# Reading a minibinder interface, swap by swap

The starting design was a 92-residue minibinder modelled against a putative pterin-4-alpha-carbinolamine dehydratase from an unclassified Streptomyces. All structures and binding effects described here were computed, and none was measured.

Target sequence, possibly one domain of the protein: MPSDPLSQKEIEDRLRELPGWAFEDDRIERTYRVDSHRAASALVSHICVVQDELNHHSELTLGYNTVRLSVNSHDAGGVVTEKDFALAERVETLAPAHGAA

Starting binder: DEITMDEIKALRNKEQLEFPLSNGYKVILKNVDNGVILRAYKEDGDEESDDARRIKVEPPKPDDDDEEEEEEYEETLLFFANKMIRWALSRQ

The binder laid its fourth strand alongside the target strand running from Glu59 to Leu62, with binder Arg54, Lys56 and Glu58 making backbone hydrogen bonds. The preceding binder loop placed Asp50 against target His56, His57 and Ser73 to Asp75. The binder's second helix faced a target helix: binder Thr76 hydrogen-bonded to target His37, Phe80 rested on target Ser41, Val44 and Leu62, and Trp87 hydrogen-bonded to target Asp52.

Each variant was built on the best design so far, called the incumbent, and compared with it.

## 1. Asp51Lys

As far as binding the target went, Asp51Lys was predicted to be beneficial. In the binder loop, Asp51 had only grazed target Asn55 and His57. The lysine packed against Asn55 and formed a salt bridge with target Asp75. Replacing a negative charge with a long, positive side chain near that carboxylate plausibly explained the gain, although contacts also shifted elsewhere, including the loss of binder Arg54's salt bridge to target Glu59. This variant became the incumbent.

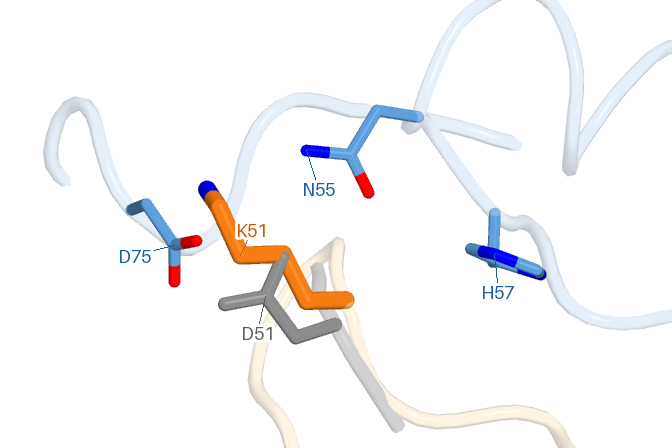
Asp51Lys is shown with the old side chain in gray, the new one in orange, and target Asn55, His57 and Asp75 in blue. These views use one predicted model apiece and draw its polar contacts as dashes; the discussion ignores those that don't recur across predictions.

## 2. Arg53Met and Glu69Leu

The predicted interaction with the target benefited in the Arg53Met and Glu69Leu variant. On the binder strand, Arg53 had packed against target Cys48 and formed a salt bridge with target Asp52, whereas methionine merely brushed target His57. Binder Arg91 now paired with Asp52 instead. On the second helix, Glu69 had lacked a stable contact, but leucine settled against target Tyr64.

An aromatic ring is a good partner for a nonpolar side chain, and the replacement salt bridge may have offset the one lost. Neither swap was tested alone, so the credit belonged to the pair. Both were carried into the new incumbent.

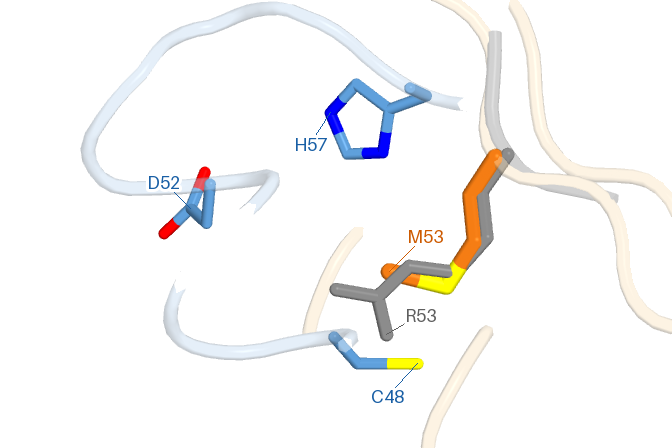
Arg53Met is shown with target Cys48, Asp52 and His57.

## 3. Met53Asp and Thr76Gln

Together, Met53Asp and Thr76Gln made the binder bind worse in the prediction. The aspartate touched more of the target than methionine had, packing against Cys48, Gln51, His57 and Leu60 and hydrogen-bonding to Gln51 and the Ser58 backbone. On the binder helix, glutamine traded Thr76's hydrogen bond to target His37 for one to target Ser41, and lay against target His37 and Leu62.

Meanwhile, binder residues 48 to 50 each lost a contact. Burying a carboxylate near target Asp52 may have been costly, as may enlarging residue 76, but the effects could not be separated. Both swaps were discarded.

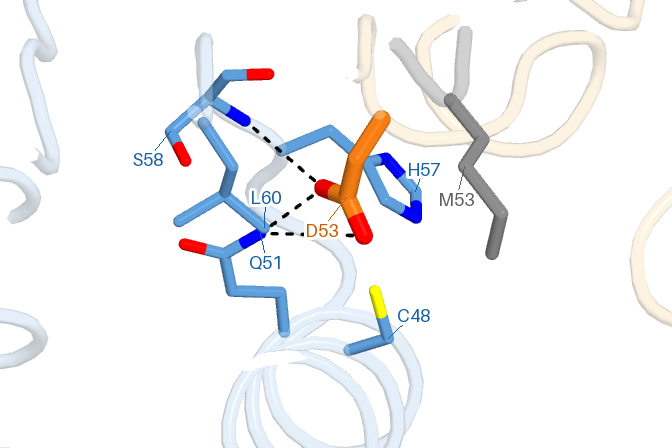
Met53Asp is shown with target Cys48, Gln51, His57, Ser58 and Leu60.

## 4. Phe80Gln

Predicted binding with Phe80Gln was likely equal to that of the incumbent. The ring on the binder's second helix had covered target Ser41, Val44 and Leu62, while glutamine reached only Leu62. Losing that packing made no clear difference, suggesting that an aromatic ring was not essential here. The incumbent kept Phe80.

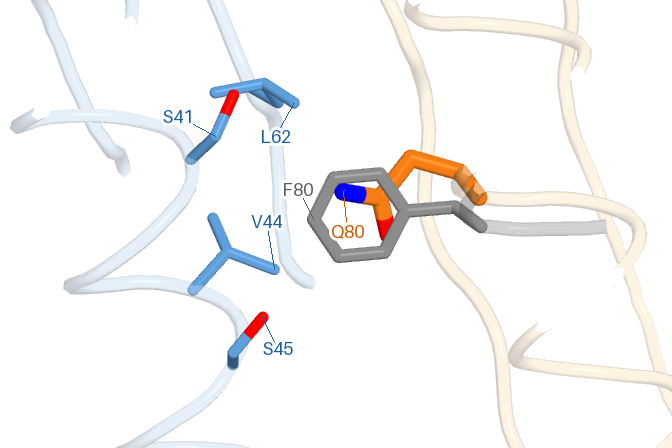
Phe80Gln is shown with target Ser41, Val44, Ser45 and Leu62.

## 5. Thr76Leu

It would seem that Thr76Leu left predicted affinity for the target lower. Threonine on the binder helix had hydrogen-bonded to target His37, whereas leucine could only pack against it. Binder Glu72 picked up a hydrogen bond to that histidine, apparently without compensating. Since the glutamine variant had also fared worse, a reasonable inference was that this site suited a small polar side chain. Thr76 stayed.

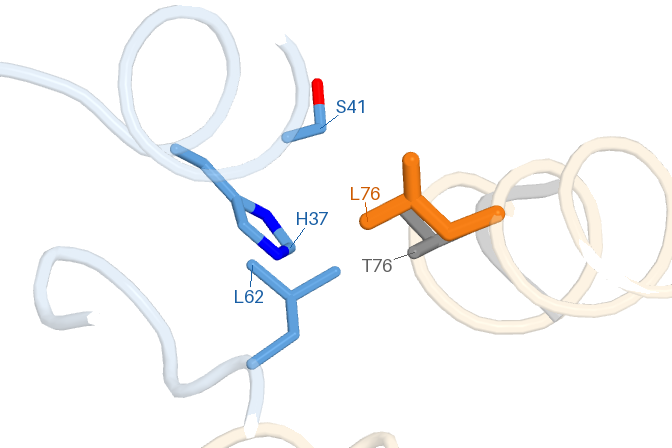
Thr76Leu is shown with target His37, Ser41 and Leu62.

## 6. Glu58Leu and Phe80Gln

Combining Glu58Leu with Phe80Gln was binding-neutral in the prediction. On the binder strand, leucine preserved Glu58's packing on target Thr61 and its backbone hydrogen bond with target Leu62, and also touched target Gly63. Gln80 again kept only the Leu62 contact out of those the ring had made. Strand pairing uses main-chain atoms, which probably explained the tolerance at position 58. Neither swap was retained.

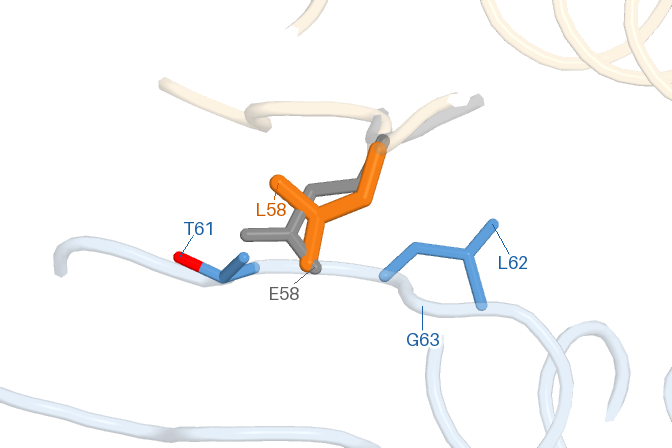
Glu58Leu is shown with target Thr61, Leu62 and Gly63.

## 7. Asp64Glu

For target binding, Asp64Glu was predicted to be neutral. Neither side chain at this binder loop position made a lasting contact with the target. The swap preserved the charge and added one methylene group, leaving the interface little to respond to. The incumbent stood.

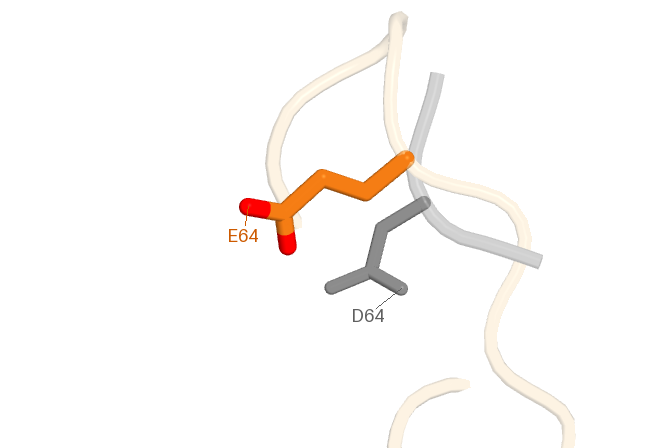
Asp64Glu is shown with no target residue close enough to draw.

## 8. Asp50Glu and Phe80Val

The modelled interaction suffered in the variant carrying Asp50Glu and Phe80Val. In the binder loop, glutamate kept most of aspartate's contacts, including packing on target His56, Ser73, His74 and Asp75, though one hydrogen bond from its backbone shifted from Asp75 to target His57. On the helix, valine gave up the ring's packing and scarcely reached target Leu62.

The contacts did not clearly explain the decline, since glutamine had shed packing at position 80 without penalty. The longer acid may have strained the loop, or the short, branched valine may have suited the helix poorly. Both swaps were dropped.

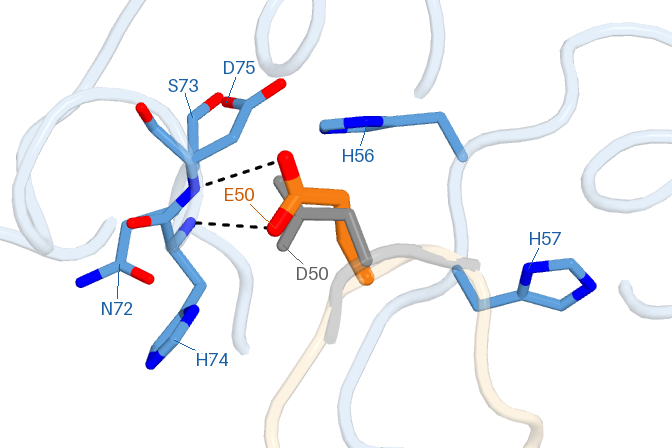
Asp50Glu is shown with target His56, His57, Asn72, Ser73, His74 and Asp75.

## 9. Arg54Asn and Glu72Gln

With Arg54Asn and Glu72Gln, the binder was expected to bind no differently. Arg54 on the binder strand had rested against target Glu59, whereas asparagine made a backbone hydrogen bond with target Leu60. On the helix, glutamine packed against target His37 just as Glu72 had. Neither charge had been in a salt bridge with the target in the incumbent, perhaps explaining why both could go. The pair was not kept.

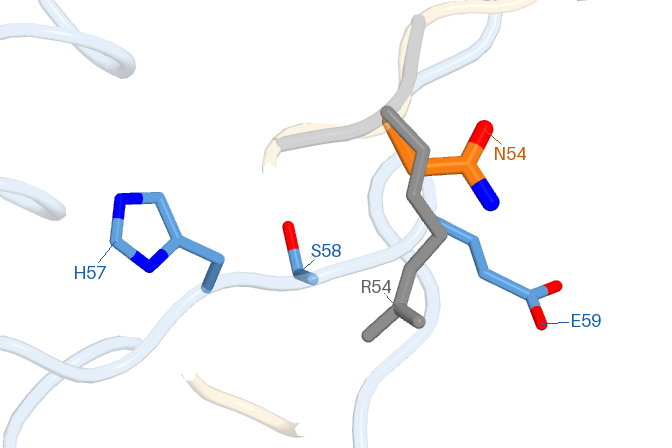
Arg54Asn is shown with target His57, Ser58 and Glu59.

## 10. Lys56Arg

Lys56Arg was computed to bind about as well as the incumbent. Both residues on the binder strand packed against target Thr61 and made backbone hydrogen bonds with target Leu60 and Leu62. The swap conserved both the positive charge and the strand pairing, and the contacts gained by binder Arg54 and Glu58 brought no clear advantage. Lys56 remained.

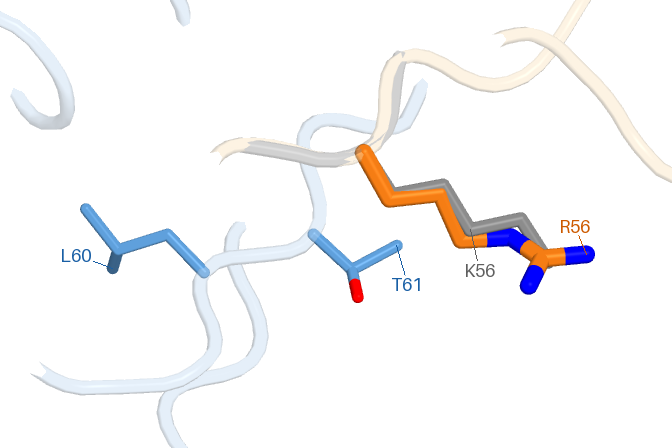
Lys56Arg is shown with target Leu60 and Thr61.

## 11. Glu48Tyr and Lys83Ala

It would seem that Glu48Tyr with Lys83Ala left predicted affinity where it was. In the binder loop, tyrosine maintained Glu48's packing on target His74 and removed a negative charge near target Glu59. On the helix, Lys83 had only skimmed target Ser45, and alanine had no consistent contact. Both the possible repulsion and the glancing contact appeared minor. Neither swap was adopted.

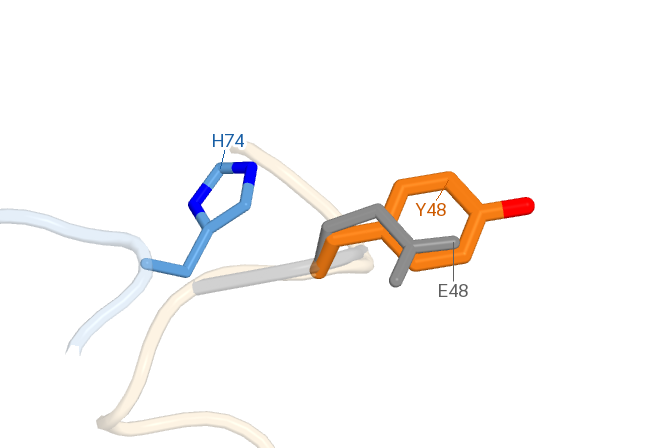
Glu48Tyr is shown with target His74.

## 12. Glu48Gln and Glu72Leu

The pairing of Glu48Gln and Glu72Leu was neither a predicted gain nor a predicted loss. Glutamine in the binder loop still lay against target His74, without the charge near target Glu59. On the helix, Leu72 kept the contact with target His37 and added target Tyr64, but binder Leu69 lost its own contact with that tyrosine. One leucine seemed simply to have taken over from the other. The incumbent was unchanged.

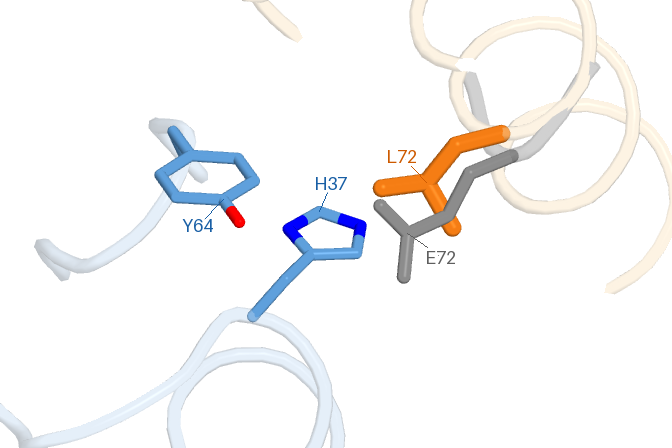
Glu72Leu is shown with target His37 and Tyr64.

## 13. Asp50Ser and Phe80Leu

As far as binding went, Asp50Ser with Phe80Leu was predicted to be detrimental. Serine in the binder loop still met target His56 and His57 but lost aspartate's contacts with target Ser73, His74 and Asp75. The salt bridge from binder Lys51 to Asp75 vanished too. On the helix, leucine made only light contact with target Val44 and Leu62.

Aspartate can accept hydrogen bonds from backbone amides, and it may have held the loop in place for Lys51 despite the nearby like charge. However, neither swap was isolated, so Leu80 could also have contributed. Both were discarded.

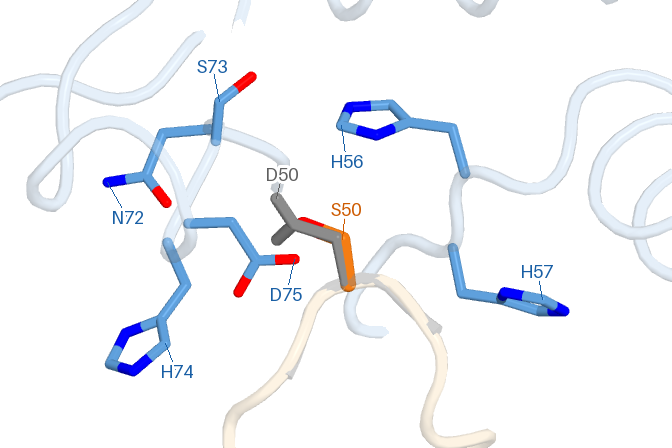
Asp50Ser is shown with target His56, His57, Asn72, Ser73, His74 and Asp75.

## 14. Ser22Pro

The predicted interaction was unaffected in the Ser22Pro variant. This binder loop position had no persistent target contact before or after. Proline restricts the backbone, but any such effect apparently did not reach the interface. Ser22 was retained.

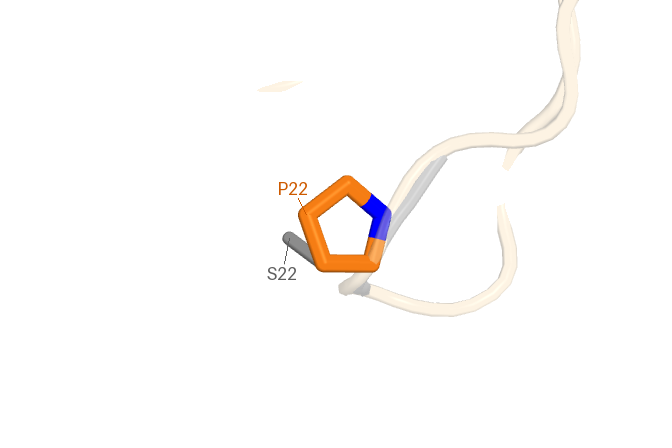
Ser22Pro is shown with no target residue near enough to draw.

## 15. Glu58Leu

On its own, Glu58Leu made no clear difference to modelled binding. Leucine on the binder strand kept the backbone hydrogen bond with target Leu62 and extended its packing from target Thr61 to Leu62 and Gly63, while binder Ile55 lost contact with target Cys48. As in variant 6, the strand pairing survived and extra nonpolar surface earned nothing evident. Glu58 stayed.

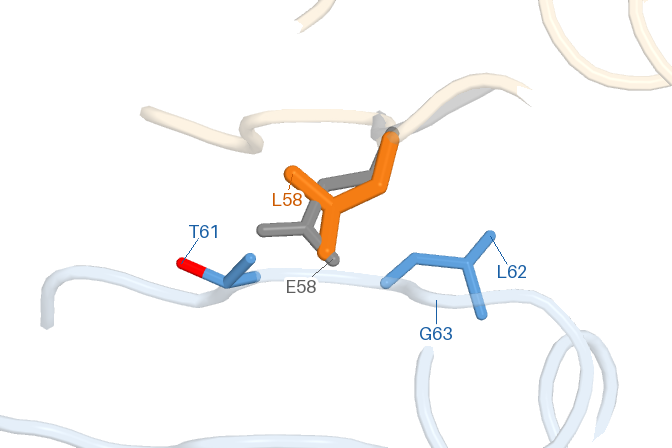
Glu58Leu is shown alongside target Thr61, Leu62 and Gly63.

## 16. Glu48Ala

Binding with Glu48Ala was likely equal to the incumbent's, according to the prediction. Even alanine at this binder loop position packed against target His74, suggesting that the contact needed little side chain. Removing the charge near target Glu59 again brought no benefit, and the swap was not kept.

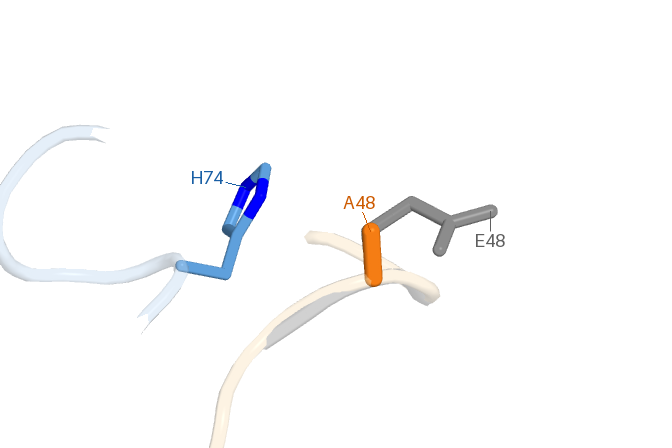
Glu48Ala is shown with target His74.

## 17. Thr76His and Arg91Lys

Thr76His with Arg91Lys appeared to leave predicted affinity lower. Histidine on the binder helix preserved the hydrogen bond to target His37 and added packing on His37 and target Ser41. Near the binder's C-terminus, lysine preserved Arg91's salt bridge with target Asp52.

Lost contacts therefore did not explain the result. Every replacement for Thr76 had been larger and had appeared in a poorer variant, so crowding was a plausible common cause, although Lys91 could not be cleared. Neither swap was carried forward.

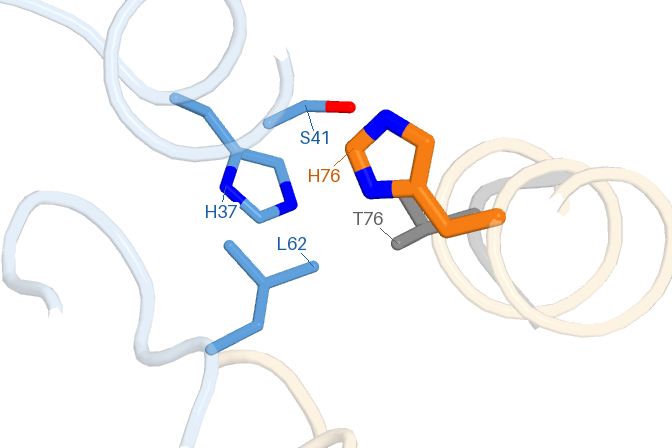
Thr76His is shown with target His37, Ser41 and Leu62.

## 18. Glu48Lys

Glu48Lys was predicted to be binding-neutral. Lysine in the binder loop packed against target His74, as glutamate had, and formed no salt bridge with target Glu59. Even reversing the charge had no clear effect, suggesting that the closeness of the two glutamates mattered little. The incumbent stood.

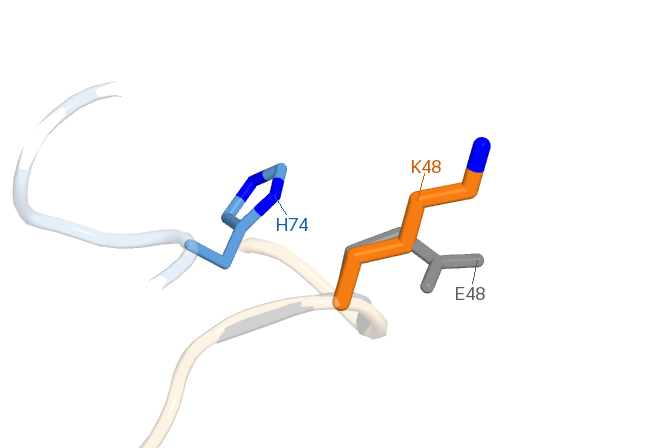
Glu48Lys is shown with target His74.

## The final design

The best design overall was variant 2, carrying Asp51Lys, Arg53Met and Glu69Leu. It was predicted to bind far better than the starting design, and its interface was modelled with confidence.

Final binder: DEITMDEIKALRNKEQLEFPLSNGYKVILKNVDNGVILRAYKEDGDEESDKAMRIKVEPPKPDDDDEELEEEYEETLLFFANKMIRWALSRQ

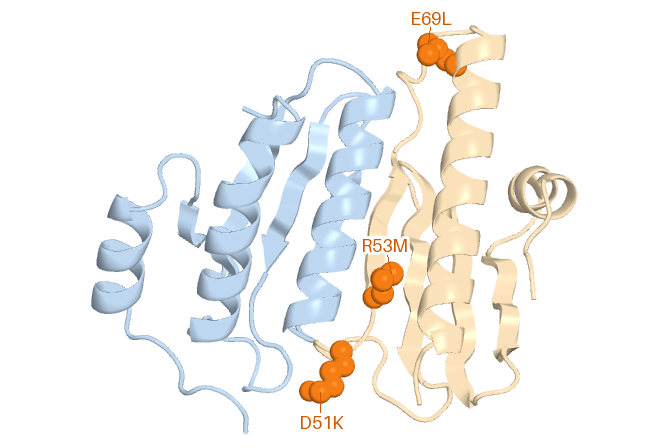
The whole final complex is shown with the target in pale blue, the binder in pale orange and the side chains that differ from the start as orange spheres.

## What this target wants from a binder

The predictions favored a strand paired with target Leu60 to Leu62 through binder positions 56 and 58, supported by a loop and a helix. In the loop, they favored lysine at binder position 51, within reach of target Asp75, next to an aspartate at 50 that hydrogen-bonded to the target backbone. On the helix, they favored a small polar threonine at 76 facing target His37. Nonpolar residues at binder 53 and 69 were favored as a pair, with Leu69 on target Tyr64, while binder Trp87 and Arg91 engaged target Asp52.

Binder position 48 accepted every side chain tried, and positions 54, 56, 58 and 72 tolerated their swaps without gain. Phe80 supplied packing, yet glutamine served about equally well.

The predictions argued against bulkier residues at binder 76, most directly leucine. They also disfavored Asp53 combined with Gln76, and replacing Asp50 while putting valine or leucine at 80. Additional contacts alone were an unreliable guide to better predicted binding.